A Minibinder for a Phage gp6-like Head-Tail Connector Protein

The binder covered a patch of β-strands and adjoining loops on the phage gp6-like head-tail connector protein from Jannaschia. This surface mixed small and nonpolar side chains with polar and positively charged ones, and the 64-residue binder laid two helices across it. All structures and binding effects described here were computed, and none was tested by experiment.

Target sequence: MAMKLQRSEGIADEALPVAQLAAQMRLAETYDIVPGQSERLRLRLRAAISSIEARLGKVLIAREVVVAGLTGVGQEIPLPIAPVAEVLGAELTMRSGPRALGPVTLRSDPHRPVALLSEAVGEGLPLTMTLRAGYGTWNAVPDALQQAVLLMAETLDAGDMAVGVQIDALLAPFRGLRLGGMG

Starting binder sequence: SREYRRERARIEDEALDIYIKIQNAAHDAGGLSPEQTDRAWILAYDKGAGRDVDPPAILNEANQ

Backbone model:
Amino acid sequence: MAMKLQRSEGIADEALPVAQLAAQMRLAETYDIVPGQSERLRLRLRAAISSIEARLGKVLIAREVVVAGLTGVGQEIPLPIAPVAEVLGAELTMRSGPRALGPVTLRSDPHRPVALLSEAVGEGLPLTMTLRAGYGTWNAVPDALQQAVLLMAETLDAGDMAVGVQIDALLAPFRGLRLGGMG
Amino acid sequence: SREYRRERARIEDEALDIYIKIQNAAHDAGGLSPEQTDRAWILAYDKGAGRDVDPPAILNEANQ
């Protein structure tokens, strides 16, 4: 059973590349004096980041996320998002009460990170993990993904199919491989 | 059998989606206690299996 993203920490206002988006949209350098302008740009960036993260199974700007799933056989738990810097904690739901798991080893991978439990815990138990995921600050996000975010944020209210093709091309190298088919 | 495993997997997948929604809905109210979490999973599984459960009742029970 594959883990799913349950929740992401919100991205702080100062972590968003508002000035860079404003320059992309050719706004005056005094754009931030216009009432509500910075907030509108942040909304565009959050929407674009969320859309791209969902399409790729990635987290762009580093933050805490919670993932949830069911345990399987063995000790390897494929993670549903990448990149992951750290497993902060893992907890099983059991009728006898919650059980915090011991140290969880992270096998890092740019596309398919795996959490390694210290012992097998039984199949079919609800499991949650808190992760530190993402590339880092905005400047650490790969250049092609930065460009895709800015282009999408610029054109959110436009139905330009040529822009959609450009965005798809920028995203293509970051789509992960899947084992056992496309599911 | 293979058909049974596929049906169980479908139910578990839908149950996980419902469970995640219950967990997120409770998050702003301080999250779920261990007992509420176990009950939330049972309710999510029942809904995924096609049992007729009231969505507001599921949320209310999960918040207790």

Each candidate was made by editing the binder and was compared with the working design, the best found up to that point.

1. The first candidate combined L16I and P34E. Leu16, in the binder's first helix, lay against target Met1, Lys4, Ala68 and Gly69, while Pro34, in the second, touched target Pro98. For this pair, the model expected binding to fall sharply, and it found no reliable placement for the binder. A β-branched isoleucine may have fitted the shallow surface poorly, or glutamate may have spoiled the contact between prolines.

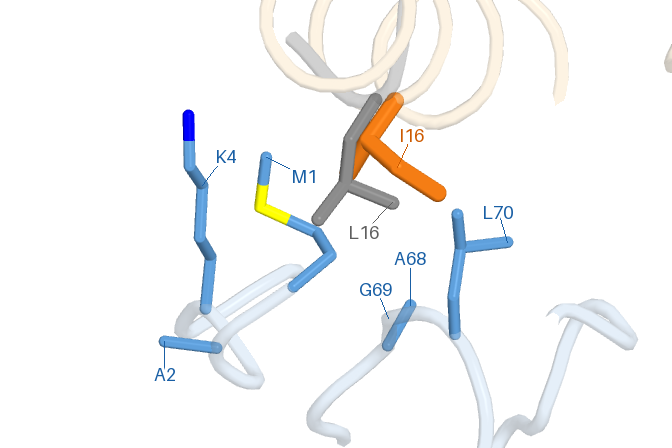
The L16I edit near target Met1, Lys4, Ala68 and Gly69, with the old side chain gray, the new one orange and target residues blue. Only one of the repeated predictions is pictured each time, with dashes for its possible hydrogen bonds; the text goes by what most predictions agree on, which may be fewer bonds.

2. Y19Q replaced a first-helix tyrosine that hydrogen-bonded to target Thr93 and rested on Pro126. The predicted effect on affinity was strongly detrimental, and the binding mode became uncertain. Glutamine can also form hydrogen bonds, so the missing aromatic ring was the likelier cause.

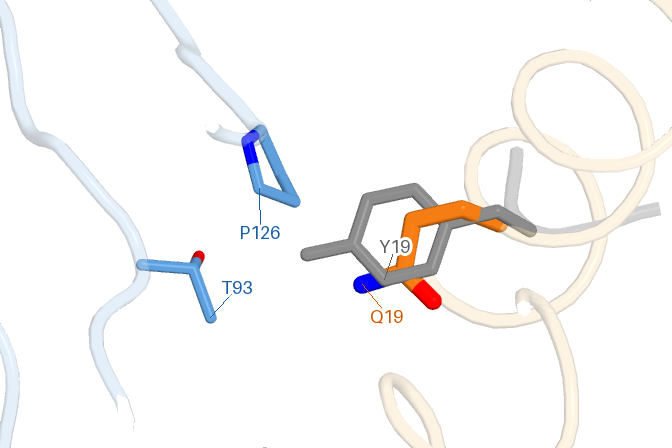
Y19Q overlaid on the earlier complex, near target Thr93 and Pro126.

3. This candidate carried L16A, Y19Q, H27E and P34W. The old residues touched, respectively, the target's Ala68 region, Thr93 and Pro126, Arg7, and Pro98. The variant's modeled grip was far looser than before, with no dependable docking. Y19Q had been damaging alone, so little could be learned about its companions.

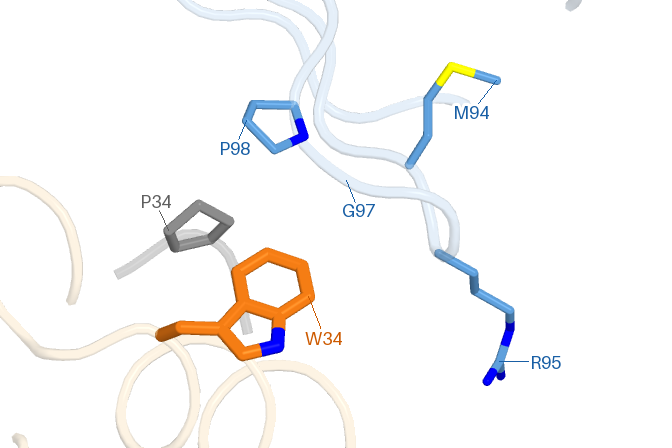
P34W overlaid on the earlier complex, near target Arg95 and Pro98.

4. I20F altered a first-helix isoleucine nestled against target Lys4, Gln6 and Ala68. The change was predicted to hurt binding badly, and the complex could not be modeled with confidence. A rigid phenyl ring was probably the wrong shape for a site that accommodated a compact, branched side chain.

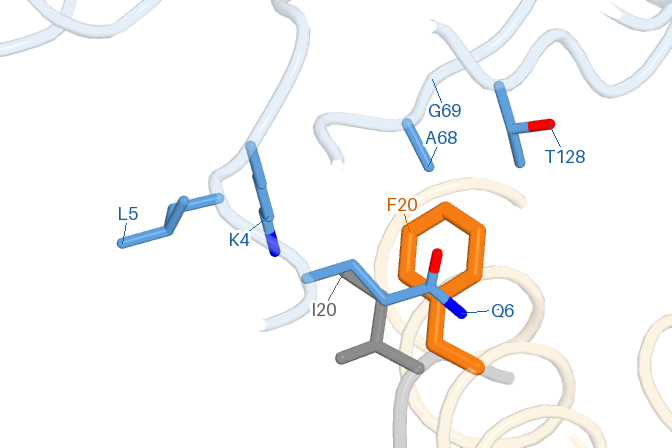
I20F near target Lys4, Gln6 and Ala68.

5. E12H, I20L, D28E and I42E came together. Binder Glu12 touched target Leu70 and Ile20 met Lys4, Gln6 and Ala68, whereas Asp28, in a loop, and Ile42, in the second helix, had no persistent contacts. The model expected binding to drop steeply and settled on no clear arrangement. Either interface edit could have been responsible, as could an indirect effect on the binder's fold.

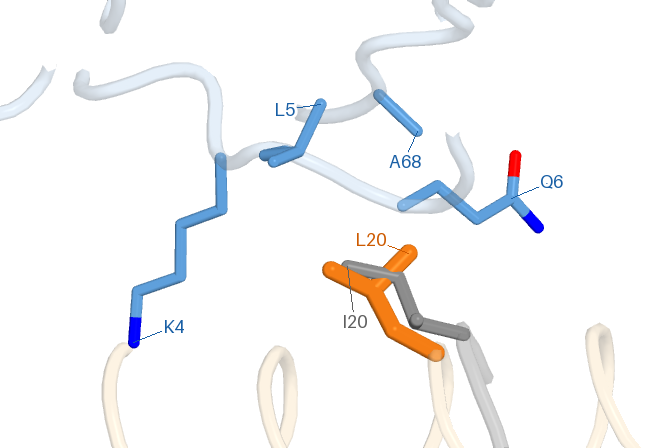
I20L near target Lys4, Leu5, Gln6 and Ala68.

6. D13N was paired with I20L. Besides touching target Met1, binder Asp13 held Lys4 through a salt bridge and a backbone hydrogen bond; Ile20 met the same lysine. The computed effect on affinity was severely detrimental, leaving the binder's position unresolved. Removing a charge and reshaping a nonpolar contact may each have loosened the hold on Lys4.

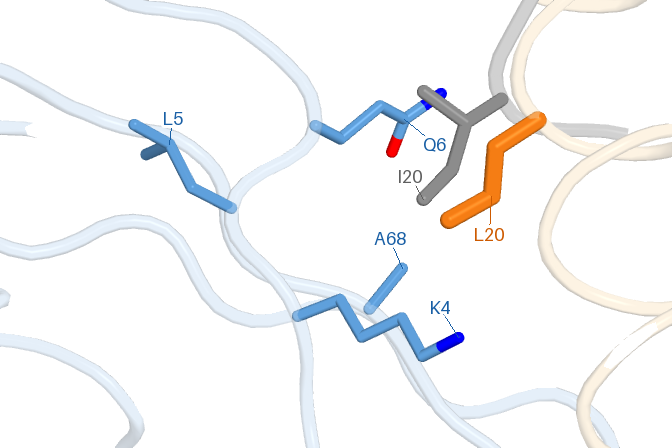
I20L beside target Lys4, Gln6 and Ala68.

7. E12R reversed the charge of the first-helix residue lying against target Leu70. The variant's predicted grip was looser than before, and its placement was unreliable. Arginine may have been unwelcome near the target's positive amino terminus and Lys4, although the old contact with leucine did not itself explain the loss.

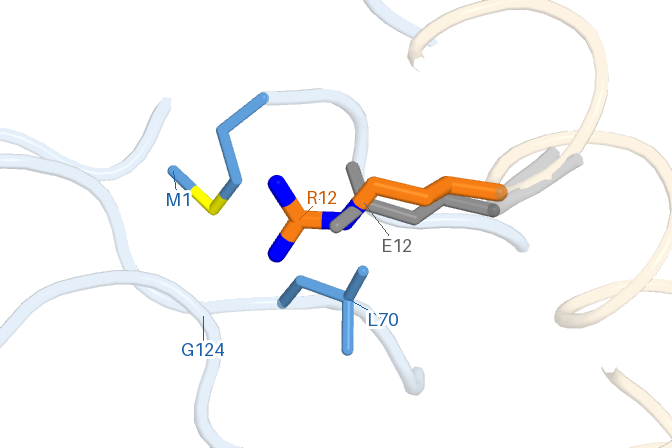
E12R near target Met1, Leu70 and Gly124.

8. D17G, I20F, N24E and I42Y were introduced at once. Binder Asp17 formed a salt bridge with target Lys4, Ile20 sat against Lys4, Gln6 and Ala68, Asn24 hydrogen-bonded to Arg7 and the Gln6 backbone, and Ile42 had no regular partner. The changes were predicted to hurt binding greatly, and no credible complex emerged. I20F alone could account for this, though glycine may also have destabilized the helix.

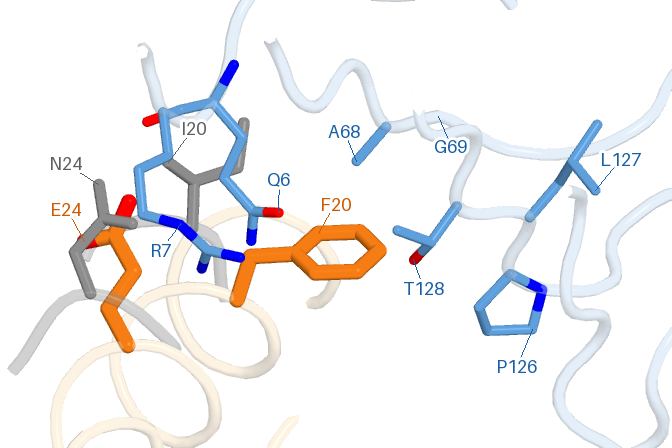
I20F and N24E near target Gln6, Arg7 and Ala68.

9. D13N and L16H changed the aspartate paired with target Lys4 and the leucine covering Ala68 and Gly69. The model expected binding to fall a long way and could not position the binder reliably. Asparagine cannot form a salt bridge, and polar histidine seemed ill suited to a nonpolar contact, but their effects could not be separated.

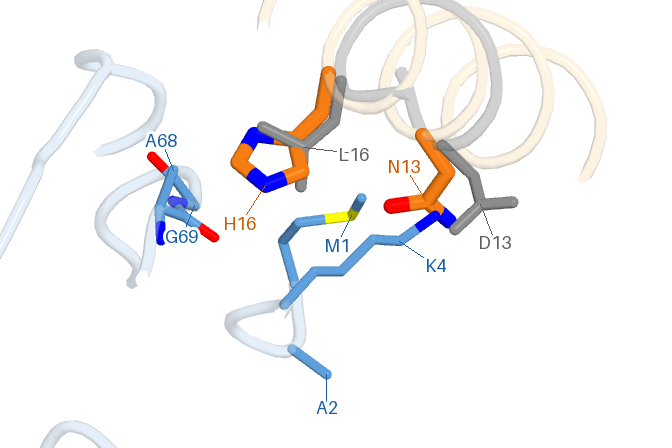
L16H and D13N overlaid on the earlier complex, near target Lys4, Ala68 and Gly69.

10. I20M, N24Y, P34F and W41L spanned both helices. Binder Ile20 and Asn24 met the target strand around Gln6, Pro34 touched Pro98, and Trp41 covered Leu70 and Pro126. The predicted effect on affinity was heavily detrimental, with no well-defined binding mode. Shrinking the tryptophan plausibly sacrificed nonpolar packing, but any of the edits could have contributed.

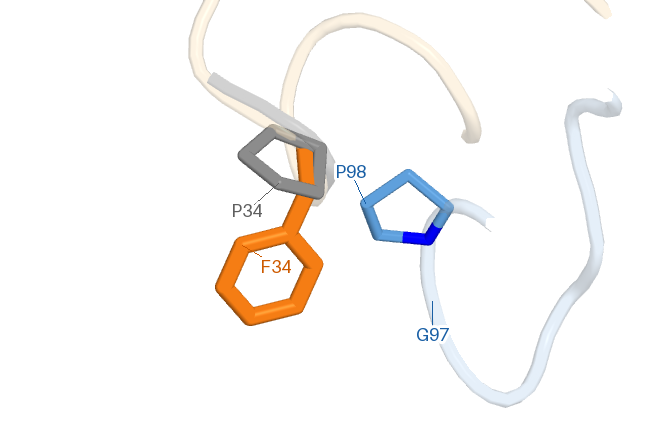
P34F overlaid on the earlier complex, near target Gly97 and Pro98.

11. Y19W exchanged the tyrosine on target Thr93 and Pro126 for a larger aromatic residue. The variant's modeled grip was tighter than before. Trp19 gave up the hydrogen bond but packed against Thr93, Pro126 and Thr128, and binder Gln23 gained a contact with target Gln6. Taken with Y19Q, this suggested that a broad ring mattered more here than hydrogen bonding. The candidate became the working design.

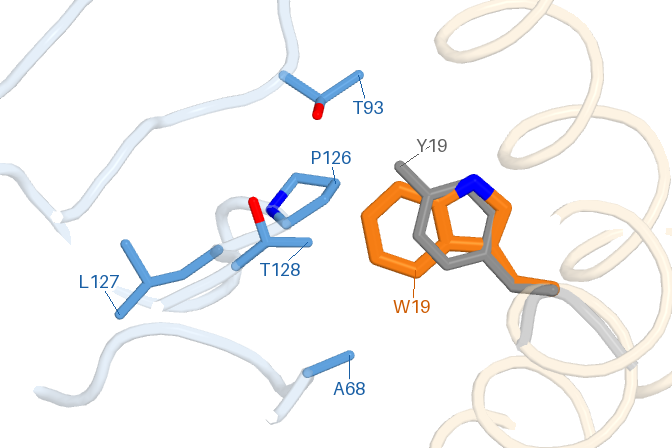
Y19W near target Thr93, Pro126 and Thr128.

12. R8Y accompanied D38Y. Binder Arg8, in the first helix, only grazed target Glu123 and Gly124, while Asp38, in the second, now formed a salt bridge with Arg95. The pair was predicted to help binding. Tyr8 made no lasting contact, but Tyr38 spread across target Thr93, Met94 and Arg95. That wider packing may have outweighed the lost salt bridge, although neither edit was tested alone. Both were carried forward.

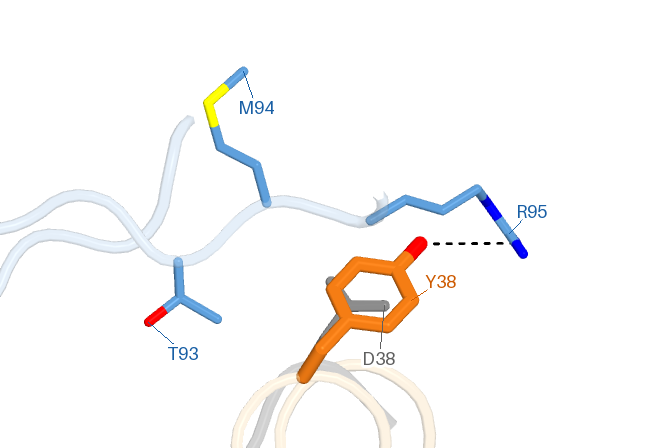
D38Y near target Thr93, Met94 and Arg95.

13. I20L and Y38F changed the isoleucine on target Lys4, Gln6 and Ala68 and the tyrosine on Thr93, Met94 and Arg95. The model expected binding to fall. Phe38 kept the same partners, but Leu20 retained only Gln6; binder Trp19 also lost Thr128, and Gln23 lost Gln6. This pointed toward leucine's different branching as the problem, without excluding a role for the missing hydroxyl.

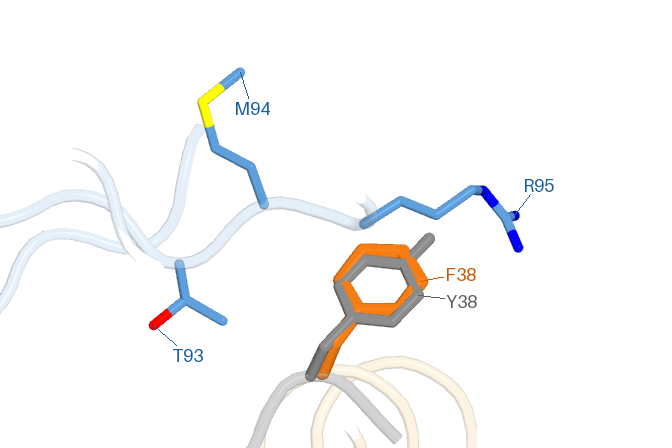
Y38F near target Thr93, Met94 and Arg95.

14. This candidate combined W19Q, N24Q, H27W and T37S. Binder Trp19 covered target Thr93, Pro126 and Thr128, Asn24 bonded to the Gln6 backbone, His27 touched Arg7, and Thr37 brushed Thr93. The computed effect on affinity was strongly detrimental. Positions 24, 27 and 37 kept their contacts, but Gln19 held nothing steadily. The binder shifted, taking Ile20 off target Ala68 and bringing Trp41 onto Thr93. As in candidate 2, losing the ring at position 19 was the probable cause.

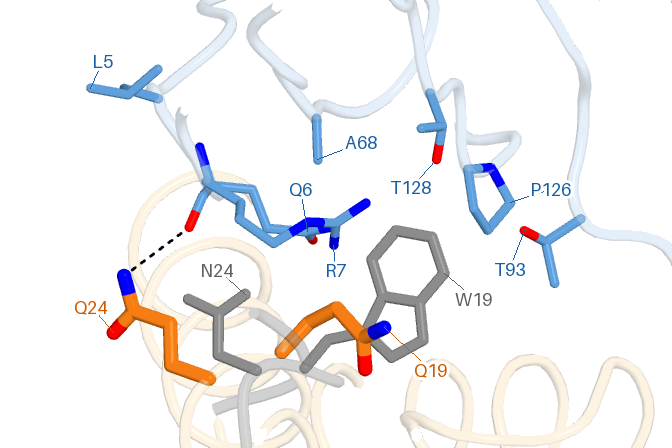
W19Q and N24Q near target Gln6, Thr93 and Pro126.

15. Y8R, E12D, H27Y and G48A were made together. Binder Glu12 touched target Leu70 and His27 touched Arg7, while Tyr8 and the second-helix Gly48 had no stable partners. The variant's predicted grip was tighter than before. Asp12 and Tyr27 kept the same partners, Arg8 and Ala48 had none, and Trp19 lost Thr128, so the contacts did not explain the gain. Tyrosine may have stacked better on the arginine, or alanine may have steadied the helix. All four edits entered the working design.

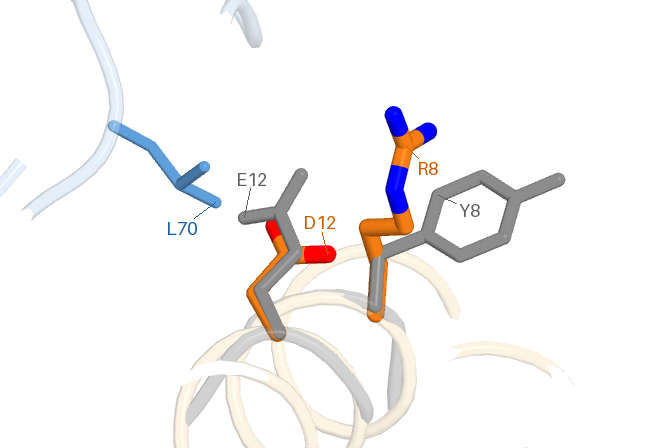
E12D and Y8R, shown with target Leu70.

16. D17Y, W19Q, Y27Q and W41V replaced the binder residues that met, respectively, target Lys4, Thr93 and Pro126, Arg7, and Leu70 and Pro126. The changes were predicted to hurt binding severely. The binder docked differently: Tyr17 met target Arg7, Val41 moved to Arg46 and Ala47, Gln19 skimmed Ser50, and Gln27 had no consistent partner. Removing both tryptophans probably left too little to anchor it at the original site.

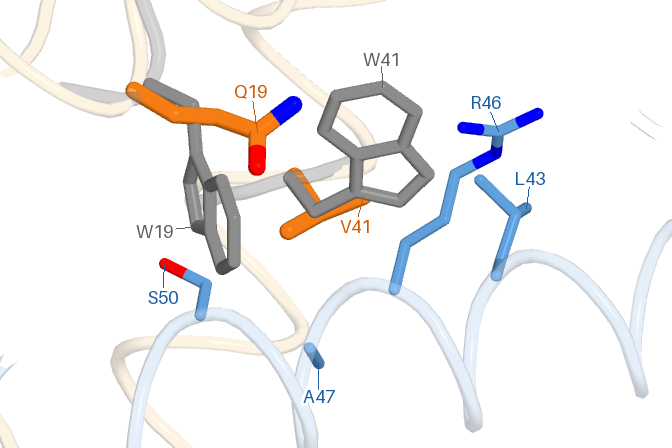
W19Q and W41V, with the binders superimposed, near target Arg46, Ala47 and Ser50.

17. D17T replaced a first-helix aspartate that lay against target Lys4 and formed a salt bridge with it. The model expected binding to hold roughly level. Thr17 made only glancing contact with the lysine, so this bridge appeared dispensable, perhaps because binder Asp13 also paired with Lys4. The edit was not adopted.

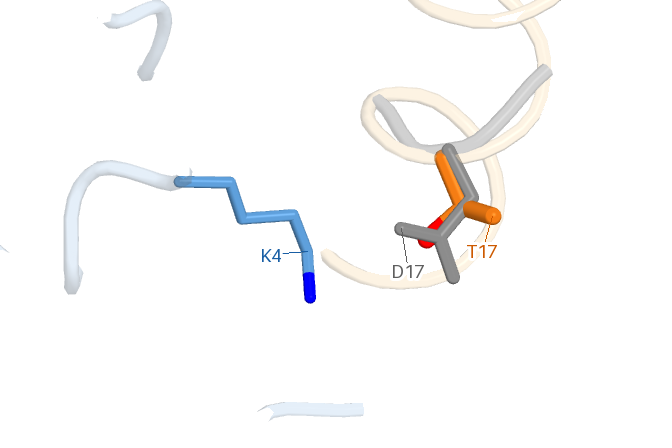
D17T beside target Lys4.

Candidate 15 was the best design overall. It differed from the start by E12D, Y19W, H27Y, D38Y and G48A, position 8 having returned to arginine. Its interface was modeled with confidence, and its predicted binding was far stronger than that of the starting design.

Final binder sequence: SREYRRERARIDDEALDIWIKIQNAAYDAGGLSPEQTYRAWILAYDKAAGRDVDPPAILNEANQ

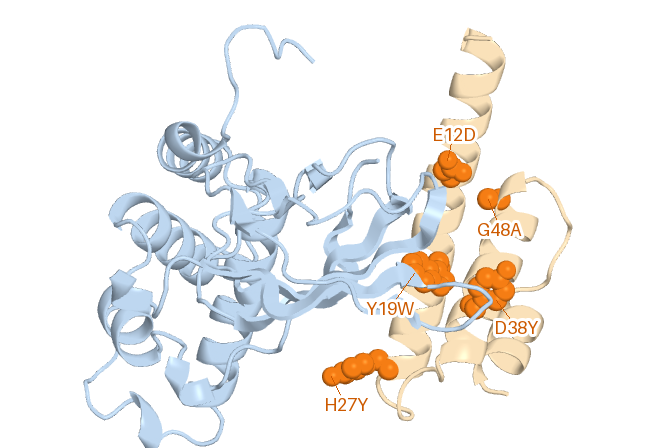
The final complex, with the target pale blue, the binder pale orange and the side chains that differ from the start as orange spheres.

For this target, the predictions favored a nonpolar core edged by polar contacts. The clearest preferences were a large aromatic residue at binder position 19, ideally tryptophan, over target Thr93 and Pro126, and isoleucine at position 20 against Lys4, Gln6 and Ala68. Binder Leu16 on Ala68 and Gly69, Trp41 on Leu70 and Pro126, and Pro34 on Pro98 also seemed worth keeping, though they were only changed alongside other edits.

At the edges, the favored design placed tyrosines at positions 27 and 38 against target Arg7 and Arg95, Asn24 at the Gln6 backbone, an acidic residue at position 12, and Asp13 opposite Lys4. The second salt bridge, from binder Asp17, appeared optional. The predictions argued against glutamine at position 19, phenylalanine at 20 and arginine at 12 and, less conclusively, against leucine or methionine at 20, neutralizing Asp13 or shrinking Trp41.